Q: A binder to this BolA-like protein has to fit a surface of helix, strand and loop, where charged and polar side chains mingle with greasy ones. What are the starting sequences?

Target: MSSAAQGGPVELSIREKLTTLLSPSELMITNDSWKHRHHAPMRAQGGGSGETHFSVDVVSDTFKGKTTIQRHRMIHAALADEFAQGLHALSLKTKTEEEFQKATSA

Starting antibody Fv: VH: QVQLRESGPGLVKPSQTLSLTCTVSGDSVSNPDVYWNWIRQRPGRGLEWIGYILDDGITNYNPSLRSRIAISLETAKNQLSLRLSSVSAADTAIYYCARAGHSDDGTTVFLYLDFWGQGTLVTVSS VL: DIQMTQSPSSLSASVGDRVTITCRASHNIYENLNWYQQKPGKAPKLLIYAADNLQSGVPSRFSGSGSRTDFTLTISSLQPEDFAAYYCQQSLSPFPTFGQGTRLEIK

Modelled complex:
């Protein structure tokens, strides 16, 4: 299952909000929360106890002219509801298209 | 050159609201590149993060204390404040304000608490 | 939340000793780990940021290492002024959390 087709309500909300905010050319969202529930294989739904930790790689030219911390603050602000409702951690990698091309051609 | 200084009453009665102010010099609370934090240390215990506030007023609070915390800015005075409601003896602590600065390599941001106030002891007692 | 566990809780060592303090994160935090020193009666002071970057003004006998979940603070030759508590702190989440601290006492 890819992150684009399936995920819990928090992952879907992150995807929708970041797609609207950034119109990204690349968006990879990975739920890292399941790594921490070895004795409880089923994840909670609907409020996010099984959805507390995510990694996001995002490429968007909306980031042009913004420093890396400004990009992070944009995303954290856009996801304020999710943080209020149980999202604990978000690992971000943010690039413009130009930055993305440089990283892949190096 | 960045300096932070906490002030407020050292004694608060149970069930009342603890109110502290942090005065910043050498930087502005309107700085968009930093986070303004409150942290406390209860007797014999380690450090506990209370919350932060950003230049635009966005806050984030420790979930265990969230229902009792309010952090705000007074930009005209270059200050941030902490209110902690319904206090008990468990809230006796040294309270620090601290700035989180950052380092980045163009893709990854690293945050760290680079400047701290000297701390102020608040005792909750009848 | 991301839990940080320090080891040991306390230790005693002699001037000149090499001292190692470890910190383990409950989640992969990449390099988002800071170390602070707190001397008695004083505010914490940043020593190391982003796992292994020495803060300006911190003596070179301090160093940090590690990534992902396992991190180490090392003092290569202990000095009398290094008597203090040491805390690790993760900075990956918007809810920063600290280790419980390590008290370093000089014999």
């Amino acid at each position: 299952m890819s992150s684009a087709a399936q995920g819990g309500p928090v992952e879907l909300s992150i995807r929708e909000k970041l797609t609207t905010l950034l119109s990204p050319s690349e968006l990879m969202i990975t739920n890292d929360s399941w790594k921490h529930r070895h004795h409880a294989p089923m994840r909670a739904q609907g409020g996010g106890s099984g959805e507390t930790h995510f990694s996001v790689d995002v490429v968007s030219d909306t980031f042009k002219g913004k420093t890396t911390i400004q990009r992070h603050r944009m995303i954290h602000a856009a996801l304020a509801d999710e943080f209020a409702q149980g999202l604990h951690a978000l690992s971000l990698k943010t690039k413009t298209e130009e930055e993305f091309q440089k990283a892949t051609s190096a | 050159q960045v300096q932070l200084r906490e002030s407020g009453p050292g004694l608060v009665k149970p069930s009342q609201t603890l109110s502290l102010t942090c005065t910043v010099s050498g930087d502005s609370v309107s700085n968009p590149d930093v986070y303004w934090n409150w942290i406390r240390q209860r007797p014999g215990r380690g450090l506990e993060w209370i919350g932060y506030i950003l230049d635009d007023g966005i806050t984030n609070y420790n979930p265990s204390l969230r229902s009792r915390i309010a952090i705000s800015l007074e930009t005209a005075k270059n200050q941030l404040s902490l209110r902690l409601s319904s206090v008990s003896a468990a809230d006796t602590a040294i309270y620090y304000c601290a700035r989180a600065g950052h380092s980045d390599d163009g893709t990854t941001v690293f945050l760290y608490l680079d400047f701290w106030g000297q701390g102020t002891l608040v005792t909750v007692s009848s | 939340d991301i839990q940080m566990t320090q080891s040991p809780s306390s230790l005693s060592a002699s001037v000149g000793d090499r001292v190692t303090i470890t910190c383990r994160a409950s989640h992969n935090i990449y390099e988002n780990l800071n170390w602070y020193q707190q001397k008695p009666g004083k505010a914490p002071k940043l020593l190391i940021y982003a796992a292994d970057n020495l803060q300006s003004g911190v003596p070179s006998r301090f160093s940090g290492s590690g990534s992902r979940t396992d991190f180490t603070l090392t003092i290569s030759s202990l000095q009398p002024e290094d008597f203090a508590a040491y805390y690790c702190q993760q900075s990956l989440s918007p809810f920063p959390t600290f280790g419980q601290g390590t008290r370093l006492e000089i014999k």

A: That antibody starts without a reliable pose. Every structure here is computed, and every verdict on binding is a prediction from the modelled interface, not a measurement. Numbering runs sequentially along each chain; antibody residues are marked heavy or light, and the rest are the target's. Each step is compared with the reference, the best design so far.

Q: What does heavy V109Y do?

A: It scores below the starting design. A small branched side chain in CDR-H3 becomes a large aromatic one, but neither pose is trustworthy enough to explain the decline.

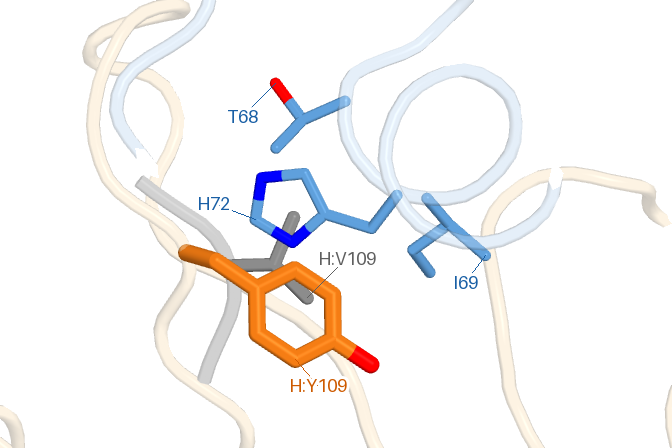
Heavy V109Y with Thr68, Ile69 and His72; close-ups show the old side chain gray, the new orange and target residues blue. Dashes in these pictures mark polar contacts in a single prediction; the text goes by what most predictions agree on, which may be fewer bonds.

Q: And heavy D33M with heavy L54E?

A: The modelled interface deteriorates. CDR-H1 loses a negative charge and CDR-H2 gains one; with the pose still uncertain, neither substitution can be singled out.

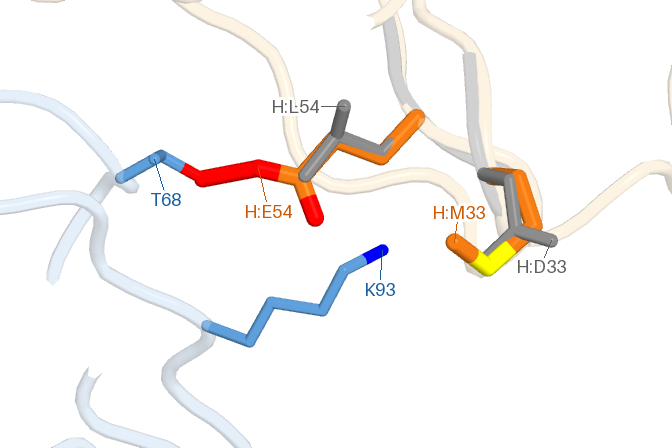
Heavy D33M and L54E with Thr68 and Lys93, the old binder laid onto the new pose.

Q: What about heavy T108N?

A: It scores about level. One polar side chain replaces another in CDR-H3, the pose stays unsettled, and the start remains the reference.

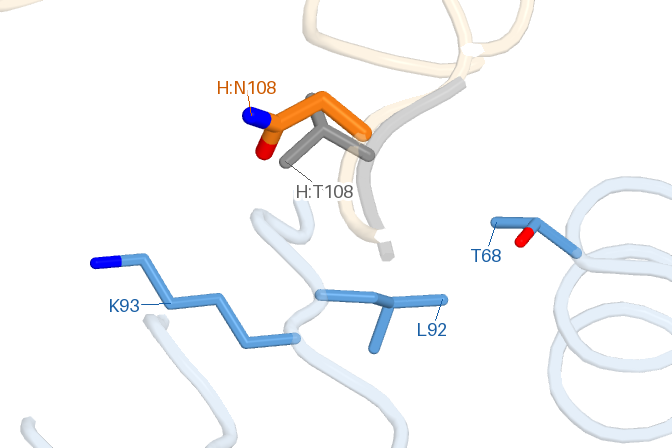
Heavy T108N with Thr68, Leu92 and Lys93.

Q: How does light S93Y fare?

A: The modelled interface improves greatly, making this the reference. A confident pose appears, with the CDR-L3 tyrosine lying against His76 and Phe83 and forming a backbone-to-backbone hydrogen bond with Leu90. The ring probably anchors the loop by covering surface that serine cannot reach.

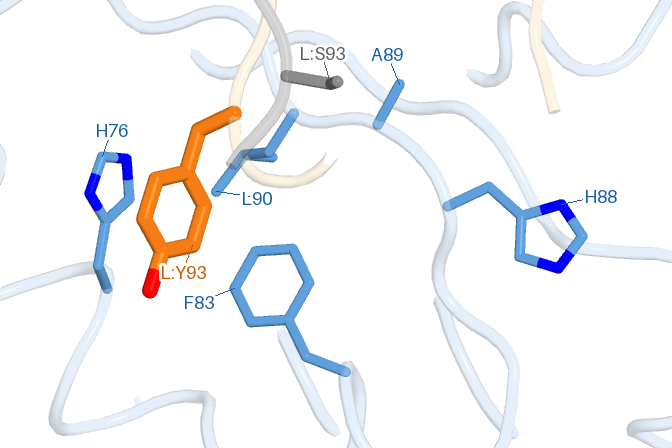
Light S93Y with His76, Phe83, His88, Ala89 and Leu90.

Q: What follows from heavy T107S?

A: The modelled interaction gets stronger, and the substitution is kept. Like threonine, this CDR-H3 serine touches Lys95 and pairs its backbone with that of Thr94. Its backbone also gains hydrogen bonds to His72 and Thr94, although heavy Thr108 loses one to the Leu92 backbone. Shedding a methyl group may let the loop settle more snugly.

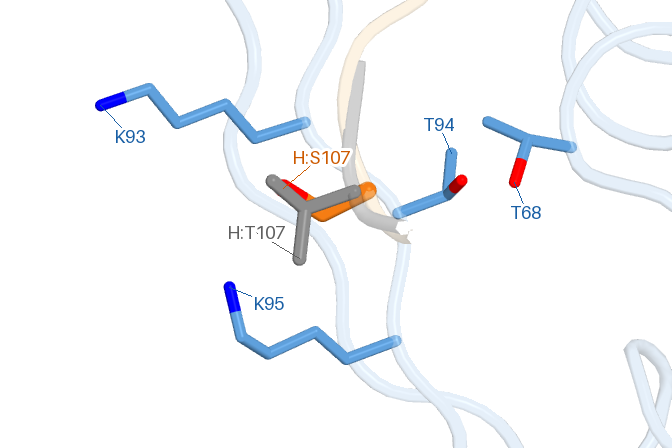
Heavy T107S with Thr68, Lys93, Thr94 and Lys95.

Q: And heavy P32L with heavy S107N?

A: The pair scores far below the reference. Heavy Leu32 keeps proline's backbone hydrogen bond to Arg73, but heavy Asn107 loses serine's bonds and only grazes the strand from Leu92 to Lys95. A new hydrogen bond from heavy Asp104 to Thr68 does not compensate. The contacts point to asparagine, though its effect is not isolated.

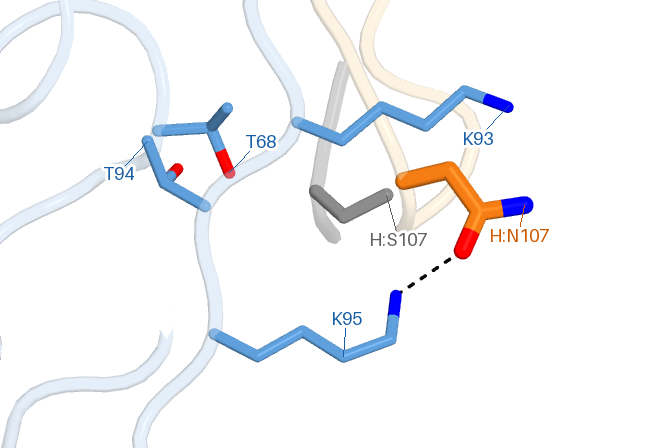
Heavy S107N with Thr68, Lys93, Thr94 and Lys95.

Q: What happens with light Y93V?

A: The modelled interaction gets much weaker. Tyrosine's contacts with His76, Phe83 and Leu90 give way to an uncertain pose. Valine is greasy but short, so this position seems to need a ring's reach as well as hydrophobicity.

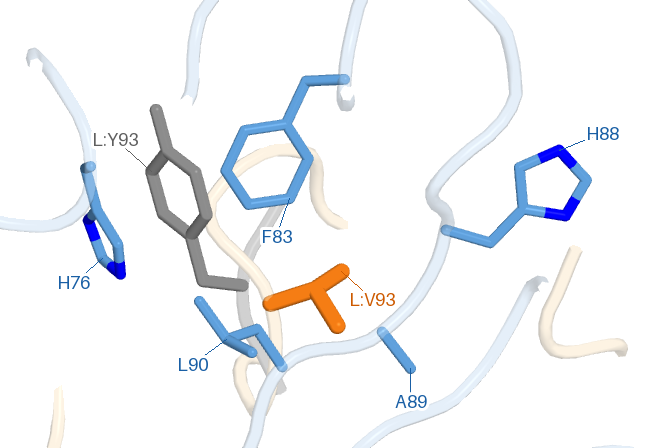
Light Y93V with His76, Phe83, His88, Ala89 and Leu90.

Q: What about light N28K?

A: The modelled interface holds steady, and so does the reference. In CDR-L1, lysine rests against Asp32, which asparagine only brushes, but no salt bridge appears despite the opposite charges.

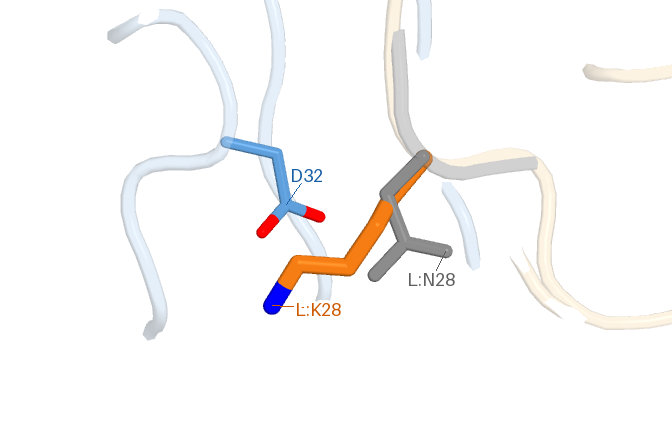
Light N28K with Asp32.

Q: How do heavy G106L and heavy T108V fare together?

A: The modelled interface deteriorates sharply. Leucine loses glycine's backbone hydrogen bond to Thr68, while valine, like threonine, makes only glancing contacts. Heavy Ser107 gains contact with Lys93, but light His27 leaves Lys35 and light Phe95 leaves His88. The loop may need glycine's flexibility, though either substitution could be responsible.

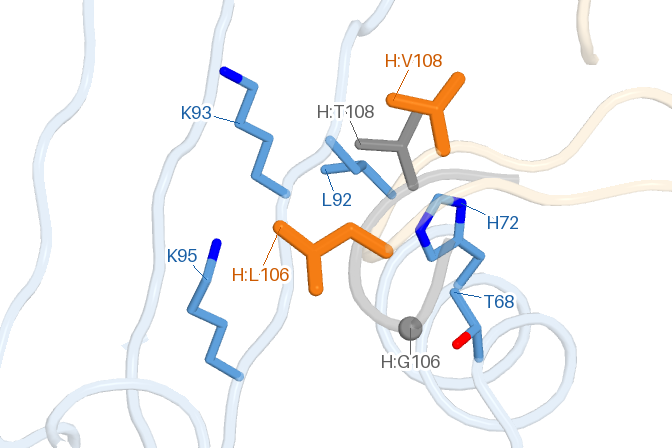
Heavy G106L and T108V with Thr68, His72, Leu92, Lys93 and Lys95.

Q: And heavy S107Y?

A: It scores below the reference. Tyrosine keeps the backbone bonds to His72 and Thr94 and adds packing against Lys93, so the contacts do not explain the loss. Its bulk may be awkward so close to the strand.

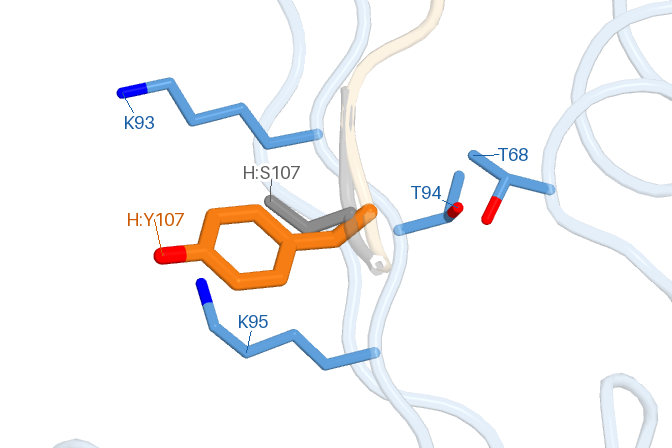
Heavy S107Y with Thr68, Lys93, Thr94 and Lys95.

Q: What does heavy D55G do?

A: The modelled interaction gets weaker. This CDR-H2 aspartate forms a salt bridge with Arg73, whereas glycine makes no lasting contact. Losing that charge pair is the likely cost.

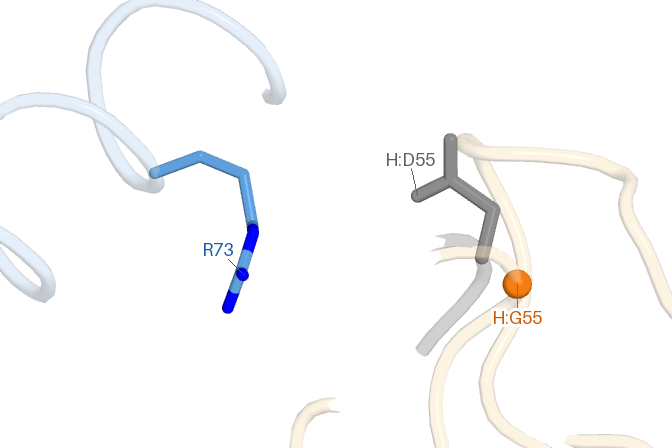
Heavy D55G with Arg73.

Q: What about heavy Y35F?

A: The modelled interface deteriorates. The CDR-H1 tyrosine skims Ile69, Arg73 and His76; phenylalanine reaches only Ile69. The hydroxyl may suit those polar neighbours, although it shows no hydrogen bond to them.

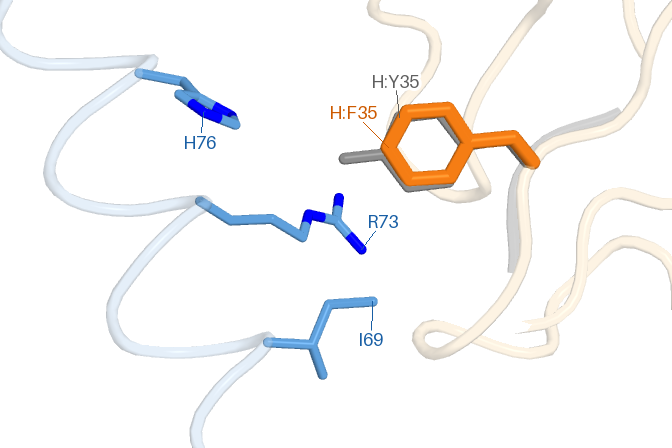
Heavy Y35F with Ile69, Arg73 and His76.

Q: And heavy I58R with light N28T?

A: Together they score above the reference and replace it. The CDR-H2 arginine lightly touches Arg73, His76 and Ala77, where isoleucine makes no steady contact. Light Thr28 sits more firmly against Asp32 than asparagine does, and heavy Ser107 gains packing on Lys93. Credit cannot be divided, and light Lys28 shows that contact with Asp32 need not bring a gain.

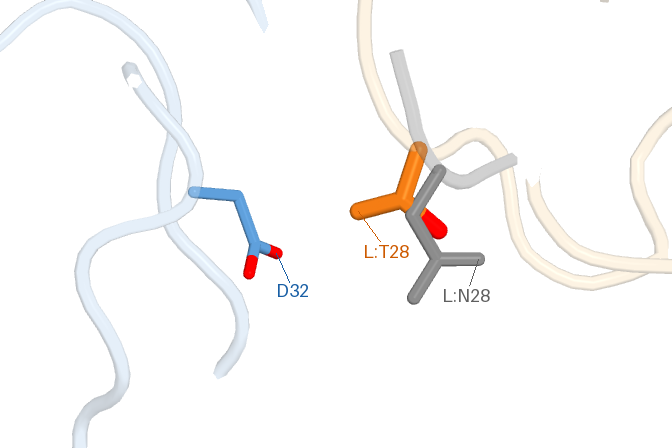
Light N28T with Asp32.

Q: What comes of heavy D33E with heavy S107A?

A: The pair scores about the same and is not kept. Glutamate grazes Thr67 as well as aspartate's neighbour Ile69. Alanine preserves all of serine's contacts, suggesting that the backbone does the work and the hydroxyl is dispensable.

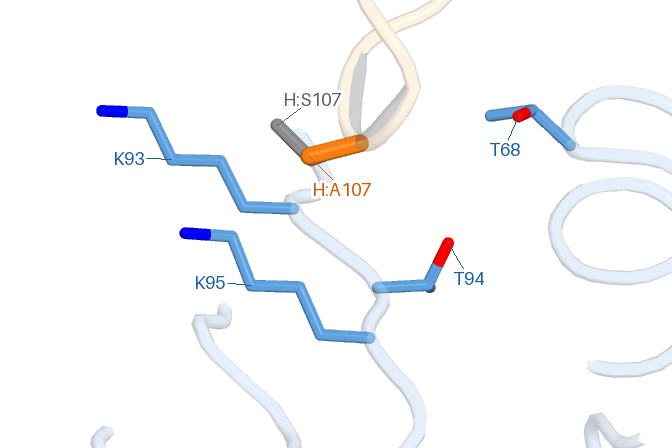
Heavy S107A with Thr68, Lys93, Thr94 and Lys95.

Q: And heavy D33L?

A: The modelled interaction is essentially unchanged. Acidic or greasy, this side chain only brushes Ile69, probably too lightly for its chemistry to matter.

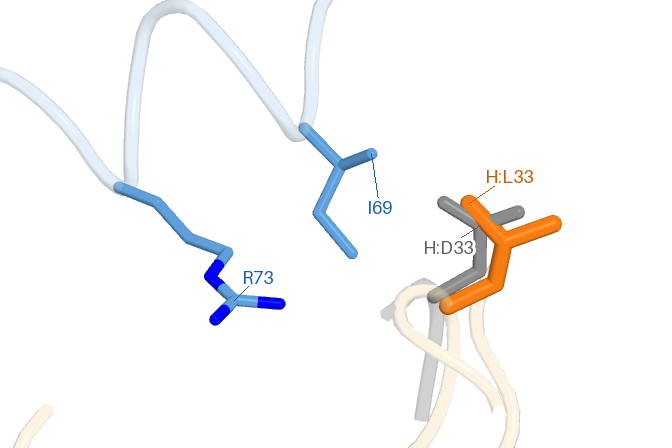
Heavy D33L with Ile69 and Arg73.

Q: How does light E31D fare?

A: It ties with the reference, roughly. Shortening this CDR-L1 side chain preserves its charge, and neither version steadily touches the target.

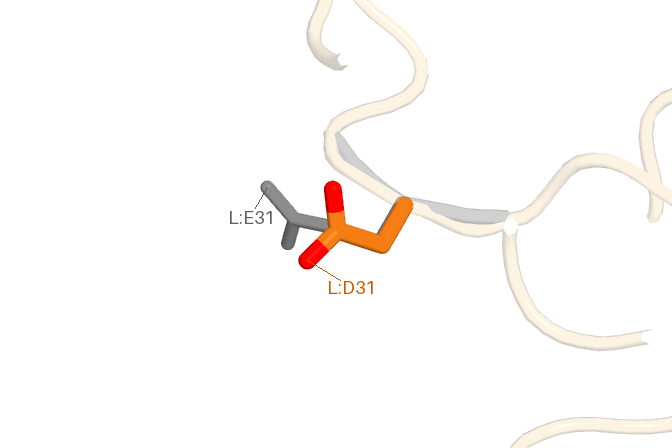
Light E31D, with no target residue close enough to draw.

Q: What about heavy D33L and light E31D combined?

A: The modelled interface stays much as it is. Heavy Leu33 still just skims Ile69 and light Asp31 makes no steady contact, so neither is carried forward.

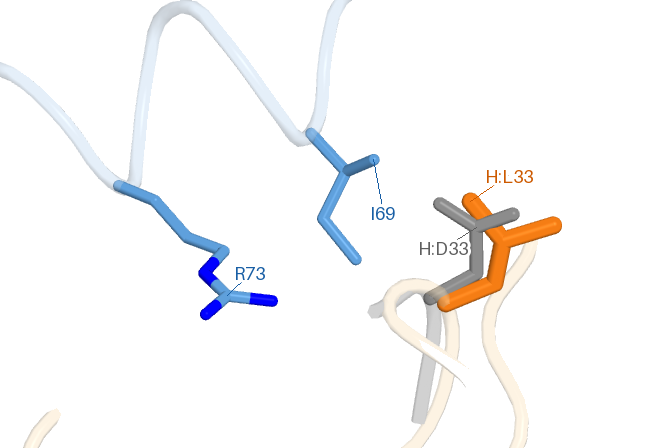
Heavy D33L with Ile69 and Arg73.

Q: Which design is best overall?

A: The one carrying light S93Y, light N28T, heavy T107S and heavy I58R. It scores far above the start and has a confident predicted interface.

Its sequence: VH: QVQLRESGPGLVKPSQTLSLTCTVSGDSVSNPDVYWNWIRQRPGRGLEWIGYILDDGRTNYNPSLRSRIAISLETAKNQLSLRLSSVSAADTAIYYCARAGHSDDGSTVFLYLDFWGQGTLVTVSS VL: DIQMTQSPSSLSASVGDRVTITCRASHTIYENLNWYQQKPGKAPKLLIYAADNLQSGVPSRFSGSGSRTDFTLTISSLQPEDFAAYYCQQSLYPFPTFGQGTRLEIK

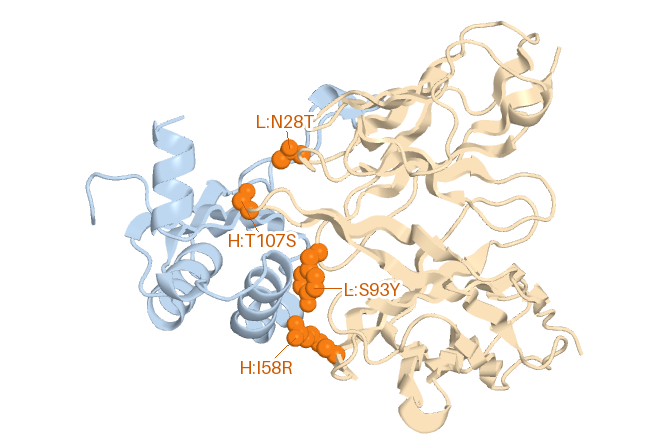
The final complex, with the target pale blue, the binder pale orange and substituted side chains as orange spheres.

Q: What does this target want from a binder?

A: The predictions favor an aromatic ring at light 93, covering His76 and Phe83 while its backbone pairs with Leu90. They favor a small, unbranched residue at heavy 107, serine or apparently alanine, whose backbone bonds to His72 and Thr94. Arg73 suits an acidic partner at heavy 55, with leucine at heavy 54 packing on it and tyrosine at heavy 35 nearby.

Around these, heavy Gly106 bonds to Thr68, and heavy Val109 lies against Thr68, Ile69 and His72. Light Tyr30 hydrogen-bonds to Asp32 and Ser55, light His27 meets Ser33, Lys35 and His53, and light Phe95 rests on His88. Heavy Arg58 and light Thr28 are supported only as a pair.

The predictions argue against short side chains at light 93, bulk at heavy 107, and removing the heavy Asp55 charge or heavy Tyr35 hydroxyl. Making heavy 106 and 108 greasy together is also disfavored, while the substitutions tried at heavy 33 and light 31 offer no predicted gain.